A tryptophan in a loop, with phenylalanines and a tyrosine for company, marks the site in question on the target, a bacterial L-rhamnose mutarotase. Much of the remaining site is helical. The binder is a nanobody, numbered sequentially rather than by an antibody scheme. All structures and binding effects here are computed, not measured.

Target: MERVCFTLHVKLDRLDEYVEDHKNVWSEVLEALTRSGWHNYSLFLNRKDGCLITYCEVDDFQKAMDAIAQEEASLRWQAKMVDYFVPVAGKKPADAFERFVEVFHLQ

Starting nanobody: EVQLVESGGRLVRTGGSLRLSCAASGSSSGQHILGWFRQAPGKEREVVALITFSGSDAWHADFVKGRFTISRDNAKNTVYLQMNSLKPEDTAVYYCAATSVFGVVSYWGQGTQVTVSS

Predicted starting complex, target first:
């Protein structure tokens, strides 16, 4: 079991829409995440700067990412989501997020 | 590590057709949703079309629906964008891209220029 945390950045002029879209995430997306081994998946938004903290628990993060990427049910969801995020600057690698190191956990 | 190489962009007349190709390679290339984005001068990149890894389902933006068709040949690890009924507004650099489940692009190609003349 891995606990995974990283950040993304939502465009400031799209925050309200982003929040609204997550009030009723499509059932096929939820089912795809579950089939792909995603547990305790939470999104925390700082509305002042658009920072979105993403947390999940998986057995193996790379395998979970690979599995969800094969789910056809998420295709239209991803098309909707891609326009919300701040583009990565052109000189840096296209890796879209910075994964944090866990420094403490209390069970 | 995914590498994406686009080809096929050129000058065409309004109403013309063009097919873009994107050759995908690398150890993780089969594990991403692939797609086409475009960037017109002075504008942000925008998503044009996406296709699942299997090639069995596709999504097209409303502004190209009925004119553009994304497809995938898994044997060649290649994604295509068939562009019909081209308009001057379609003039842009077209990028092949691999997206993550979070909707953020993980890998970009170098781009191929499409120019539609009046």

Each mutant is built on and compared with the current lead, initially this starting sequence.

## Q31V

How would you characterise the impact of Q31V on the bound state? It is predicted to be about as stable, so glutamine stays. In CDR1, Q31 rests against the target's D66, whereas valine finds no lasting partner. The pose shifts, and hydrogen bonding to the target's Q78 passes from the binder's T99 to the backbone of V101 and G103, perhaps compensating.

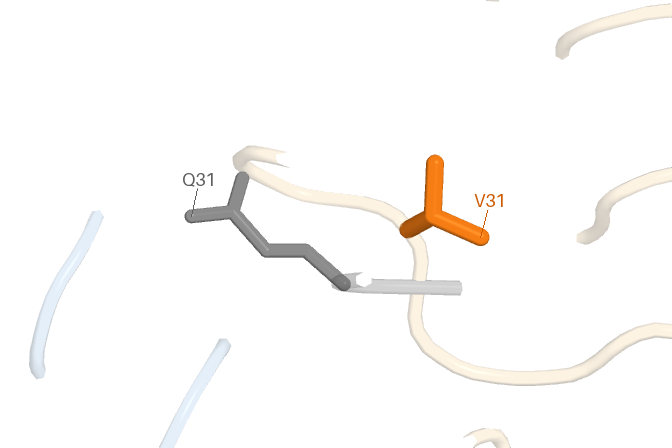
Q31V, with the old binder laid onto the new pose: the old side chain is gray, the new one orange, and no target residue (otherwise blue) is near enough to draw. Throughout, dashed lines are the polar contacts of just the one model drawn; the text goes by what most predictions agree on, which may be fewer bonds.

## I51T/S56A/S100T

Is I51T/S56A/S100T a weaker or stronger partner for the target? Apparently neither, by prediction, and it is set aside. The CDR2 positions 51 and 56 hardly reach the target before or after. In CDR3, T100 settles against the target's M65 and hydrogen-bonds through its backbone to Q78, without net benefit to the trio.

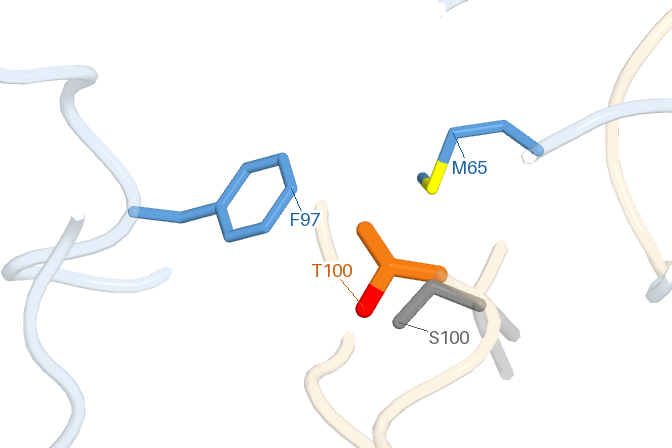
S100T beside target residues M65 and F97.

## D57W/G103L/Y107L

If your budget covers only mutants that improve binding, does D57W/G103L/Y107L qualify? It doesn't; predicted binding goes down. Tryptophan removes the CDR2 charge that pairs with the target's R76, while leucines replace CDR3 residues that only graze the target. The mutant cannot be placed reliably, so contacts cannot show which replacement is responsible.

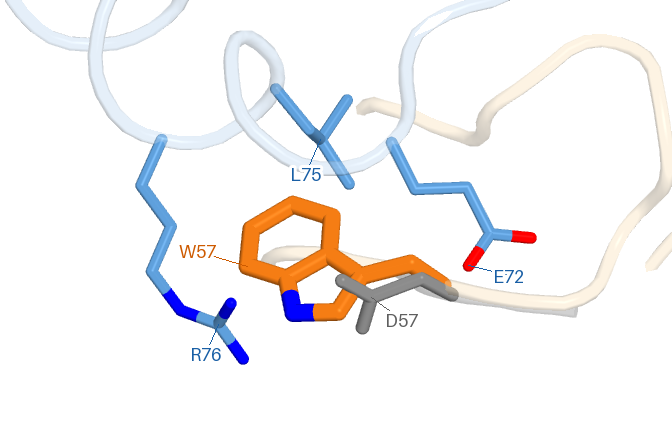
D57W laid onto the earlier pose, with target residues E72, L75 and R76.

## T52H

Does T52H leave binding intact? Yes, essentially untouched in the model, and threonine stays. This CDR2 position gives up the target's E72 and L75 to lie against A69 and Q70, hydrogen-bonding to their backbone. The exchange seems an even one.

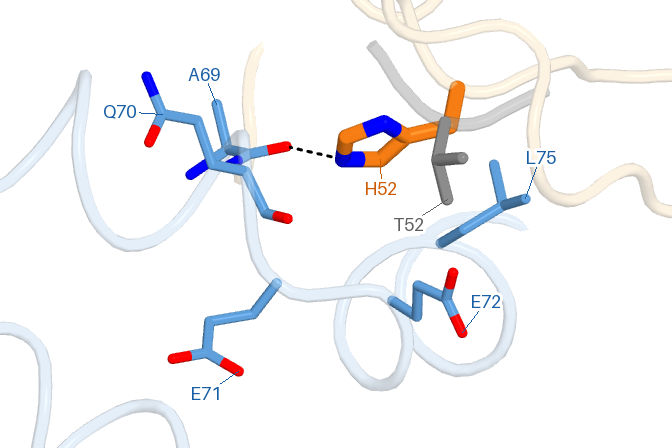
T52H with target residues A69, Q70, E72 and L75.

## V101H

What does V101H do to the bound state? It is predicted to stabilise it, and this mutant becomes the current lead. In CDR3, valine touches the target's W38 and I68. Histidine keeps I68, trades W38 for the target's L33 and W77, and hydrogen-bonds to S74. A ring offering both a flat face and polar nitrogens plausibly suits these mixed surroundings.

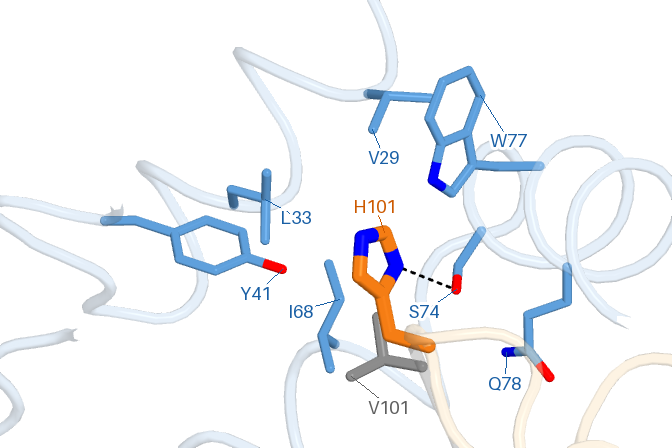
V101H among target residues L33, I68, S74 and W77.

## Q31I

Does Q31I make a weaker or stronger partner? Neither, the calculation suggests, so it is dropped. Like valine, isoleucine loses touch with the target's D66. The binder's D57 also loses its salt bridge to the target's R76, hinting that this pairing matters little.

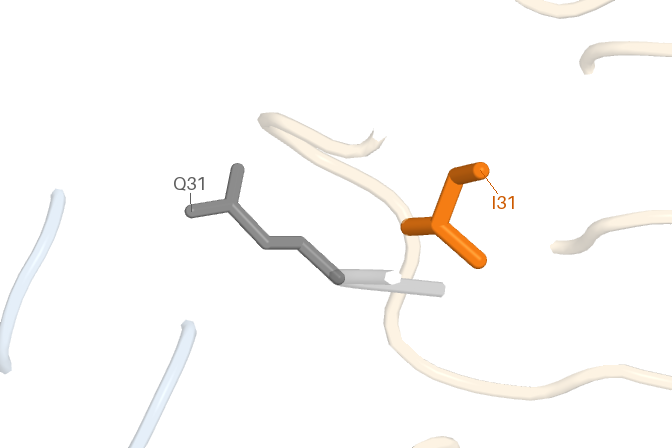
Q31I, with the old binder laid onto the new pose and no target residue near enough to draw.

## S106L

With funds only for improved binders, would you order S106L? You would; computed binding goes up, and the replacement is kept. Serine in CDR3 merely brushes the target's P93 and A94. Leucine reaches the target's F97, and its backbone hydrogen-bonds with that of A94. The larger nonpolar side chain probably helps seat this end of the loop.

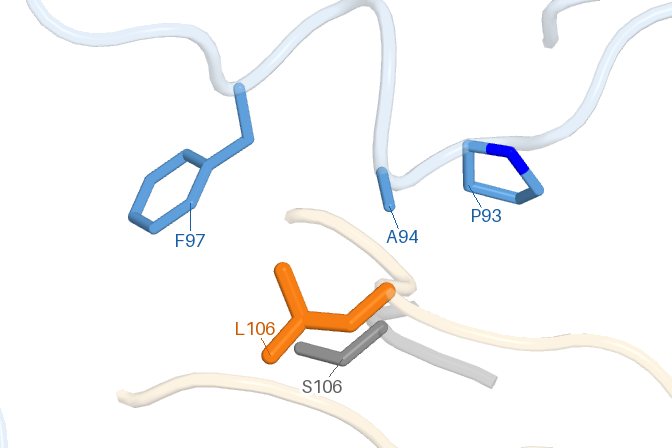
S106L with target residues P93, A94 and F97.

## I33Y/S100N/H101V

Does binding survive I33Y/S100N/H101V? Yes, and it is predicted to improve, so all three pass into the current lead. In CDR1, tyrosine retains isoleucine's contacts with the target's L75 and Q78, adds A69, and hydrogen-bonds to S74, previously the partner of the binder's H101. The restored V101 lies against the target's M65, I68 and A69, and both its backbone and that of G103 bond to Q78. N100 only skims the target. Tyrosine may be taking over histidine's polar role, but the gain belongs to the set.

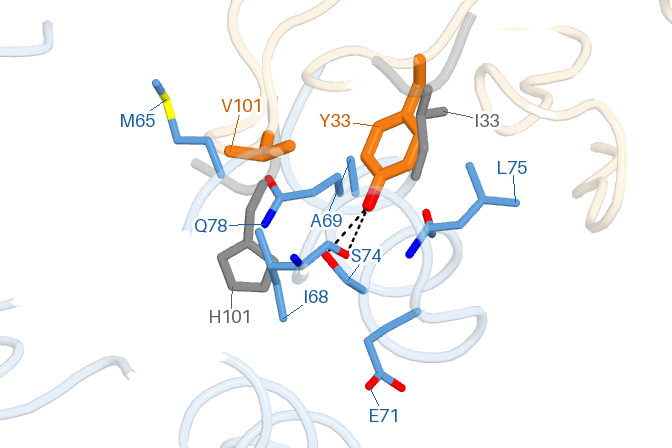
H101V and I33Y with target residues M65, I68, A69, S74, L75 and Q78.

## Y33L

How does the bound state respond to Y33L? It is greatly destabilised in the prediction, so tyrosine stays. Leucine still meets the target's L75 and Q78, but loses A69 and has no hydroxyl to offer S74. The binder's D57 also ends up near the similarly charged E72 of the target. Nonpolar contact alone seems insufficient at position 33.

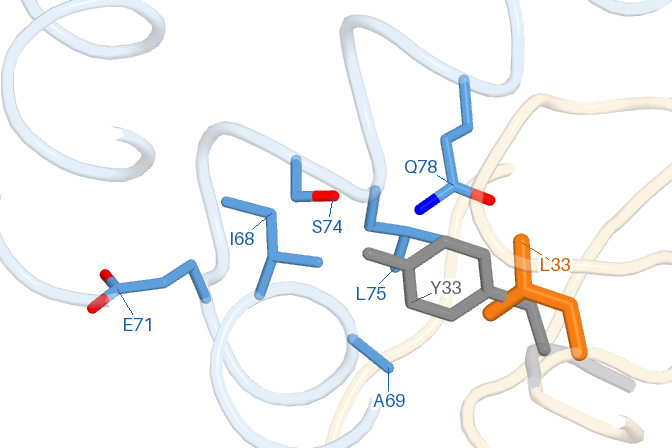
Y33L with target residues A69, S74, L75 and Q78.

## V104F

Is the V104F mutant a weaker or stronger partner? Far weaker, as modelled, and it is discarded. This CDR3 valine sits against L8 on a target strand, and with phenylalanine no trustworthy pose emerges. The ring may simply be too large for the space.

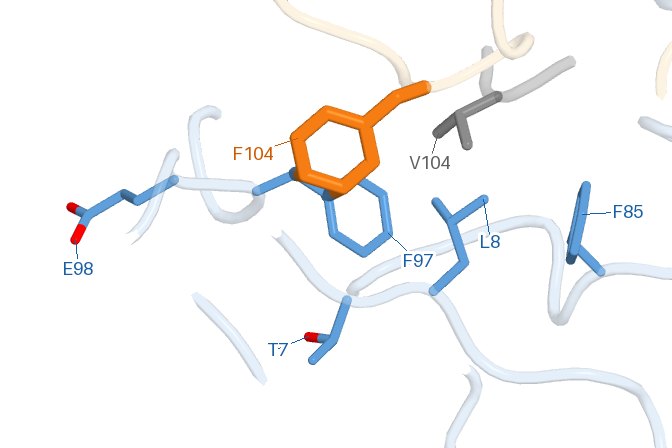
V104F with target residues L8, F85 and F97.

## G103Q

Does G103Q earn a place in a budget reserved for better binders? It doesn't; predicted binding falls steeply. Glycine in CDR3 hydrogen-bonds through its backbone to the target's Q78. Glutamine instead bonds to the backbone of the target's V86 and P87, in a different pose. The original arrangement probably has no room for it.

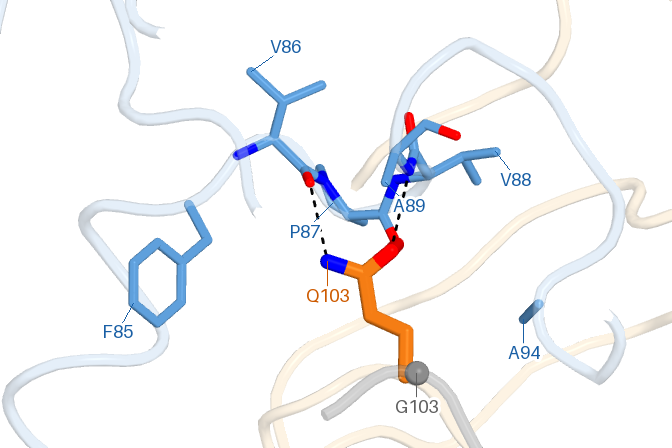
G103Q, with the old binder laid onto the new pose, near target residues F85, V86 and P87.

## T99I

Does T99I leave binding intact? Yes, and the model has it improving, which makes this the current lead. Threonine in CDR3 scarcely reaches the target's V82, while isoleucine, similarly branched but nonpolar, fits against it, a likely source of the gain. The binder's Q31 also picks up hydrogen bonds to the target's D66 and the backbone of Q62.

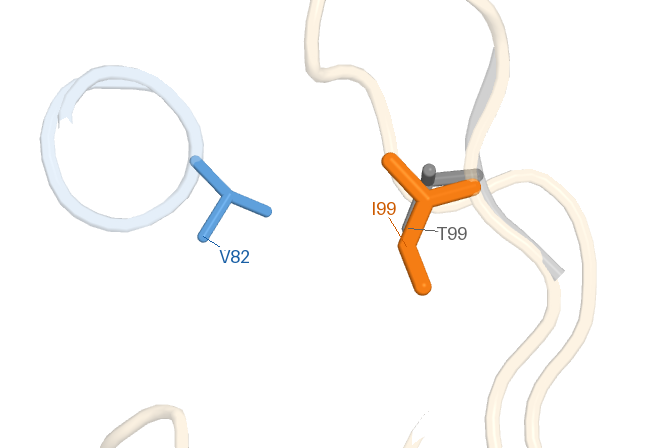
T99I beside target residue V82.

## G103T

How would you describe the effect of G103T on the bound state? It is computed to be destabilising, and glycine stays. Threonine presses against the target's Q78, M81, V82 and F85, but the backbone bond to Q78 disappears, as do the bonds from the binder's Q31 to Q62. Added packing apparently cannot repay those losses.

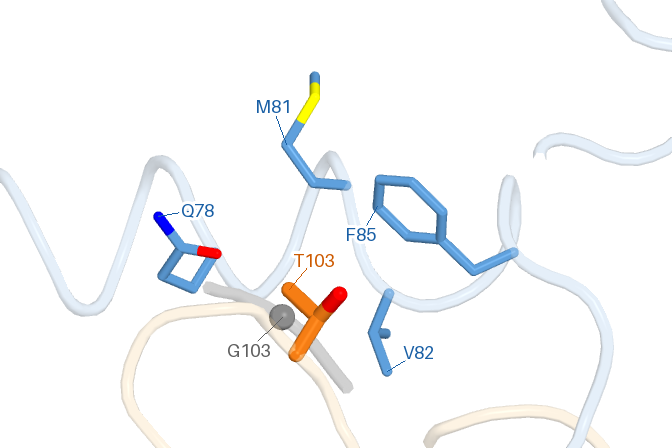
G103T among target residues Q78, M81, V82 and F85.

## Y33D/D57Y/F102E

Weaker or stronger: which is Y33D/D57Y/F102E? Weaker, it appears from the prediction, and none of it is kept. D33 hydrogen-bonds to the target's Q78 instead of S74, and Y57 touches E72 as aspartate does. In CDR3, E102 bonds to the target's Y41 but gives up phenylalanine's contacts with W38, F61, M65 and F97. Burying a charge among aromatic rings is probably costly, though this mutant does not isolate that effect.

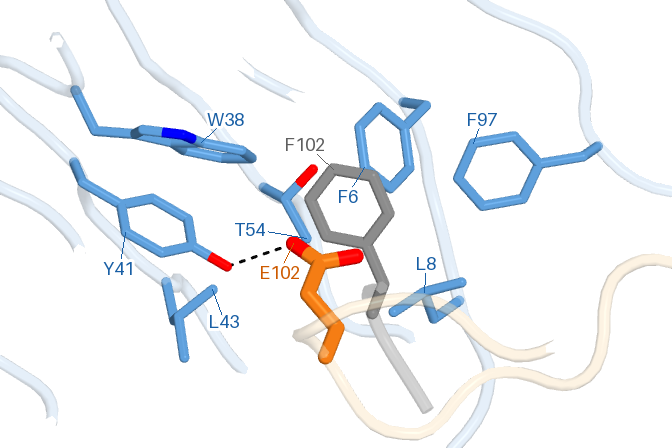
F102E with target residues F6, L8, W38, Y41 and F97.

## L106I

If you can pay only for improvements, does L106I qualify? It doesn't; modelled binding is flat. Leucine, now resting on the target's P93, gives way to an isomer that rests on A96. Either nonpolar contact seems to serve.

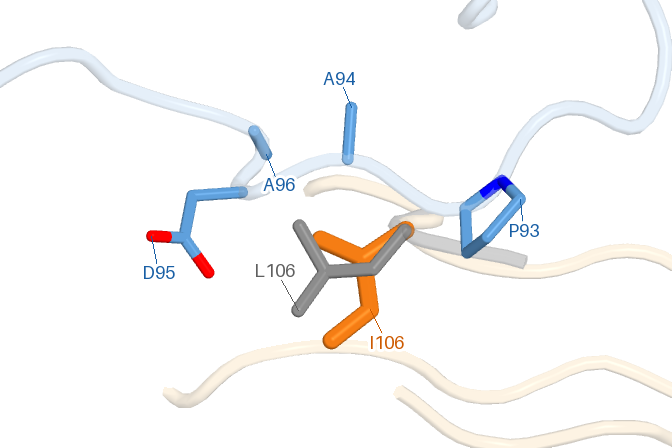
L106I with target residues P93, A94, D95 and A96.

## D57S

Is binding preserved with D57S? Yes, it is expected to be essentially unchanged, and the current lead stands. Serine touches the target's E72 just as aspartate does. With the salt bridge to the target's R76 already absent, the charge appears dispensable.

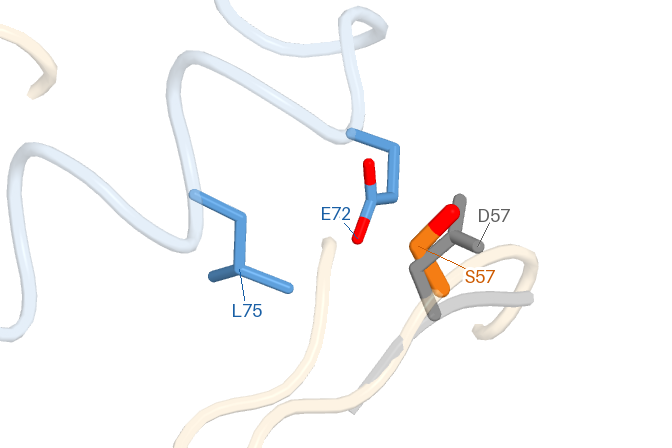
D57S with target residues E72 and L75.

## F102L

What is the impact of F102L on the bound state? It is predicted to be destabilised, so phenylalanine stays. Leucine keeps the target's F6, W38 and F97 but loses F61 and M65, and the binder's Q31 lets go of Q62. The smaller side chain presumably fills this aromatic pocket less completely.

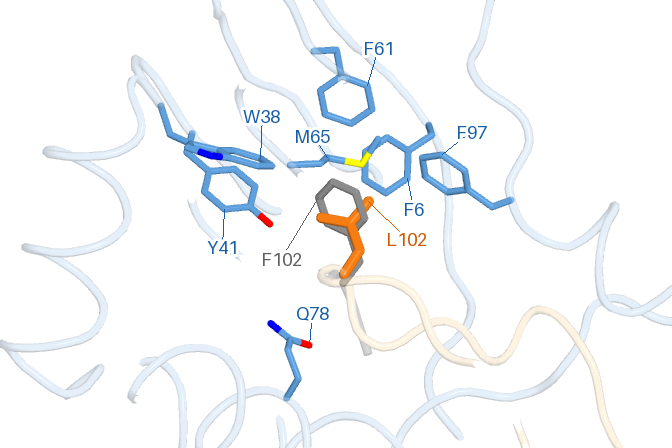
F102L among target residues F6, W38, F61, M65 and F97.

## What this target wants

The best design overall is the T99I mutant, which differs from the start by I33Y/T99I/S100N/S106L. It is predicted to bind far better than the start, and its interface is modelled with confidence.

Final nanobody: EVQLVESGGRLVRTGGSLRLSCAASGSSSGQHYLGWFRQAPGKEREVVALITFSGSDAWHADFVKGRFTISRDNAKNTVYLQMNSLKPEDTAVYYCAAINVFGVVLYWGQGTQVTVSS

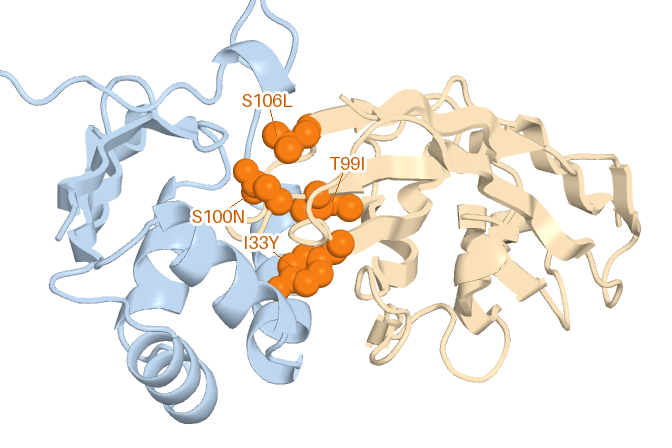
The whole final complex, with the target pale blue, the binder pale orange and side chains that differ from the start as orange spheres.

The predictions favor a largely nonpolar CDR3 with carefully sized side chains. F102 fills the pocket around the target's W38, I99 meets its V82, a compact V104 meets its L8, and leucine or isoleucine serves at 106. Glycine is preferred at 103, where its backbone joins that of V101 in bonding to the target's Q78.

Along the target's helices, the predictions favor tyrosine at binder position 33, combining broad packing with a hydrogen bond to the target's S74. Histidine at 101 also reaches that serine when position 33 is isoleucine. The binder's F37, V47, L50 and W59 supply further packing, though they are never varied. Positions 31, 52 and 57 tolerate the single replacements tried.

The computed results argue against a side chain at 103, a bulky ring at 104, leucine at 33 or 102, and probably a charge in the aromatic pocket.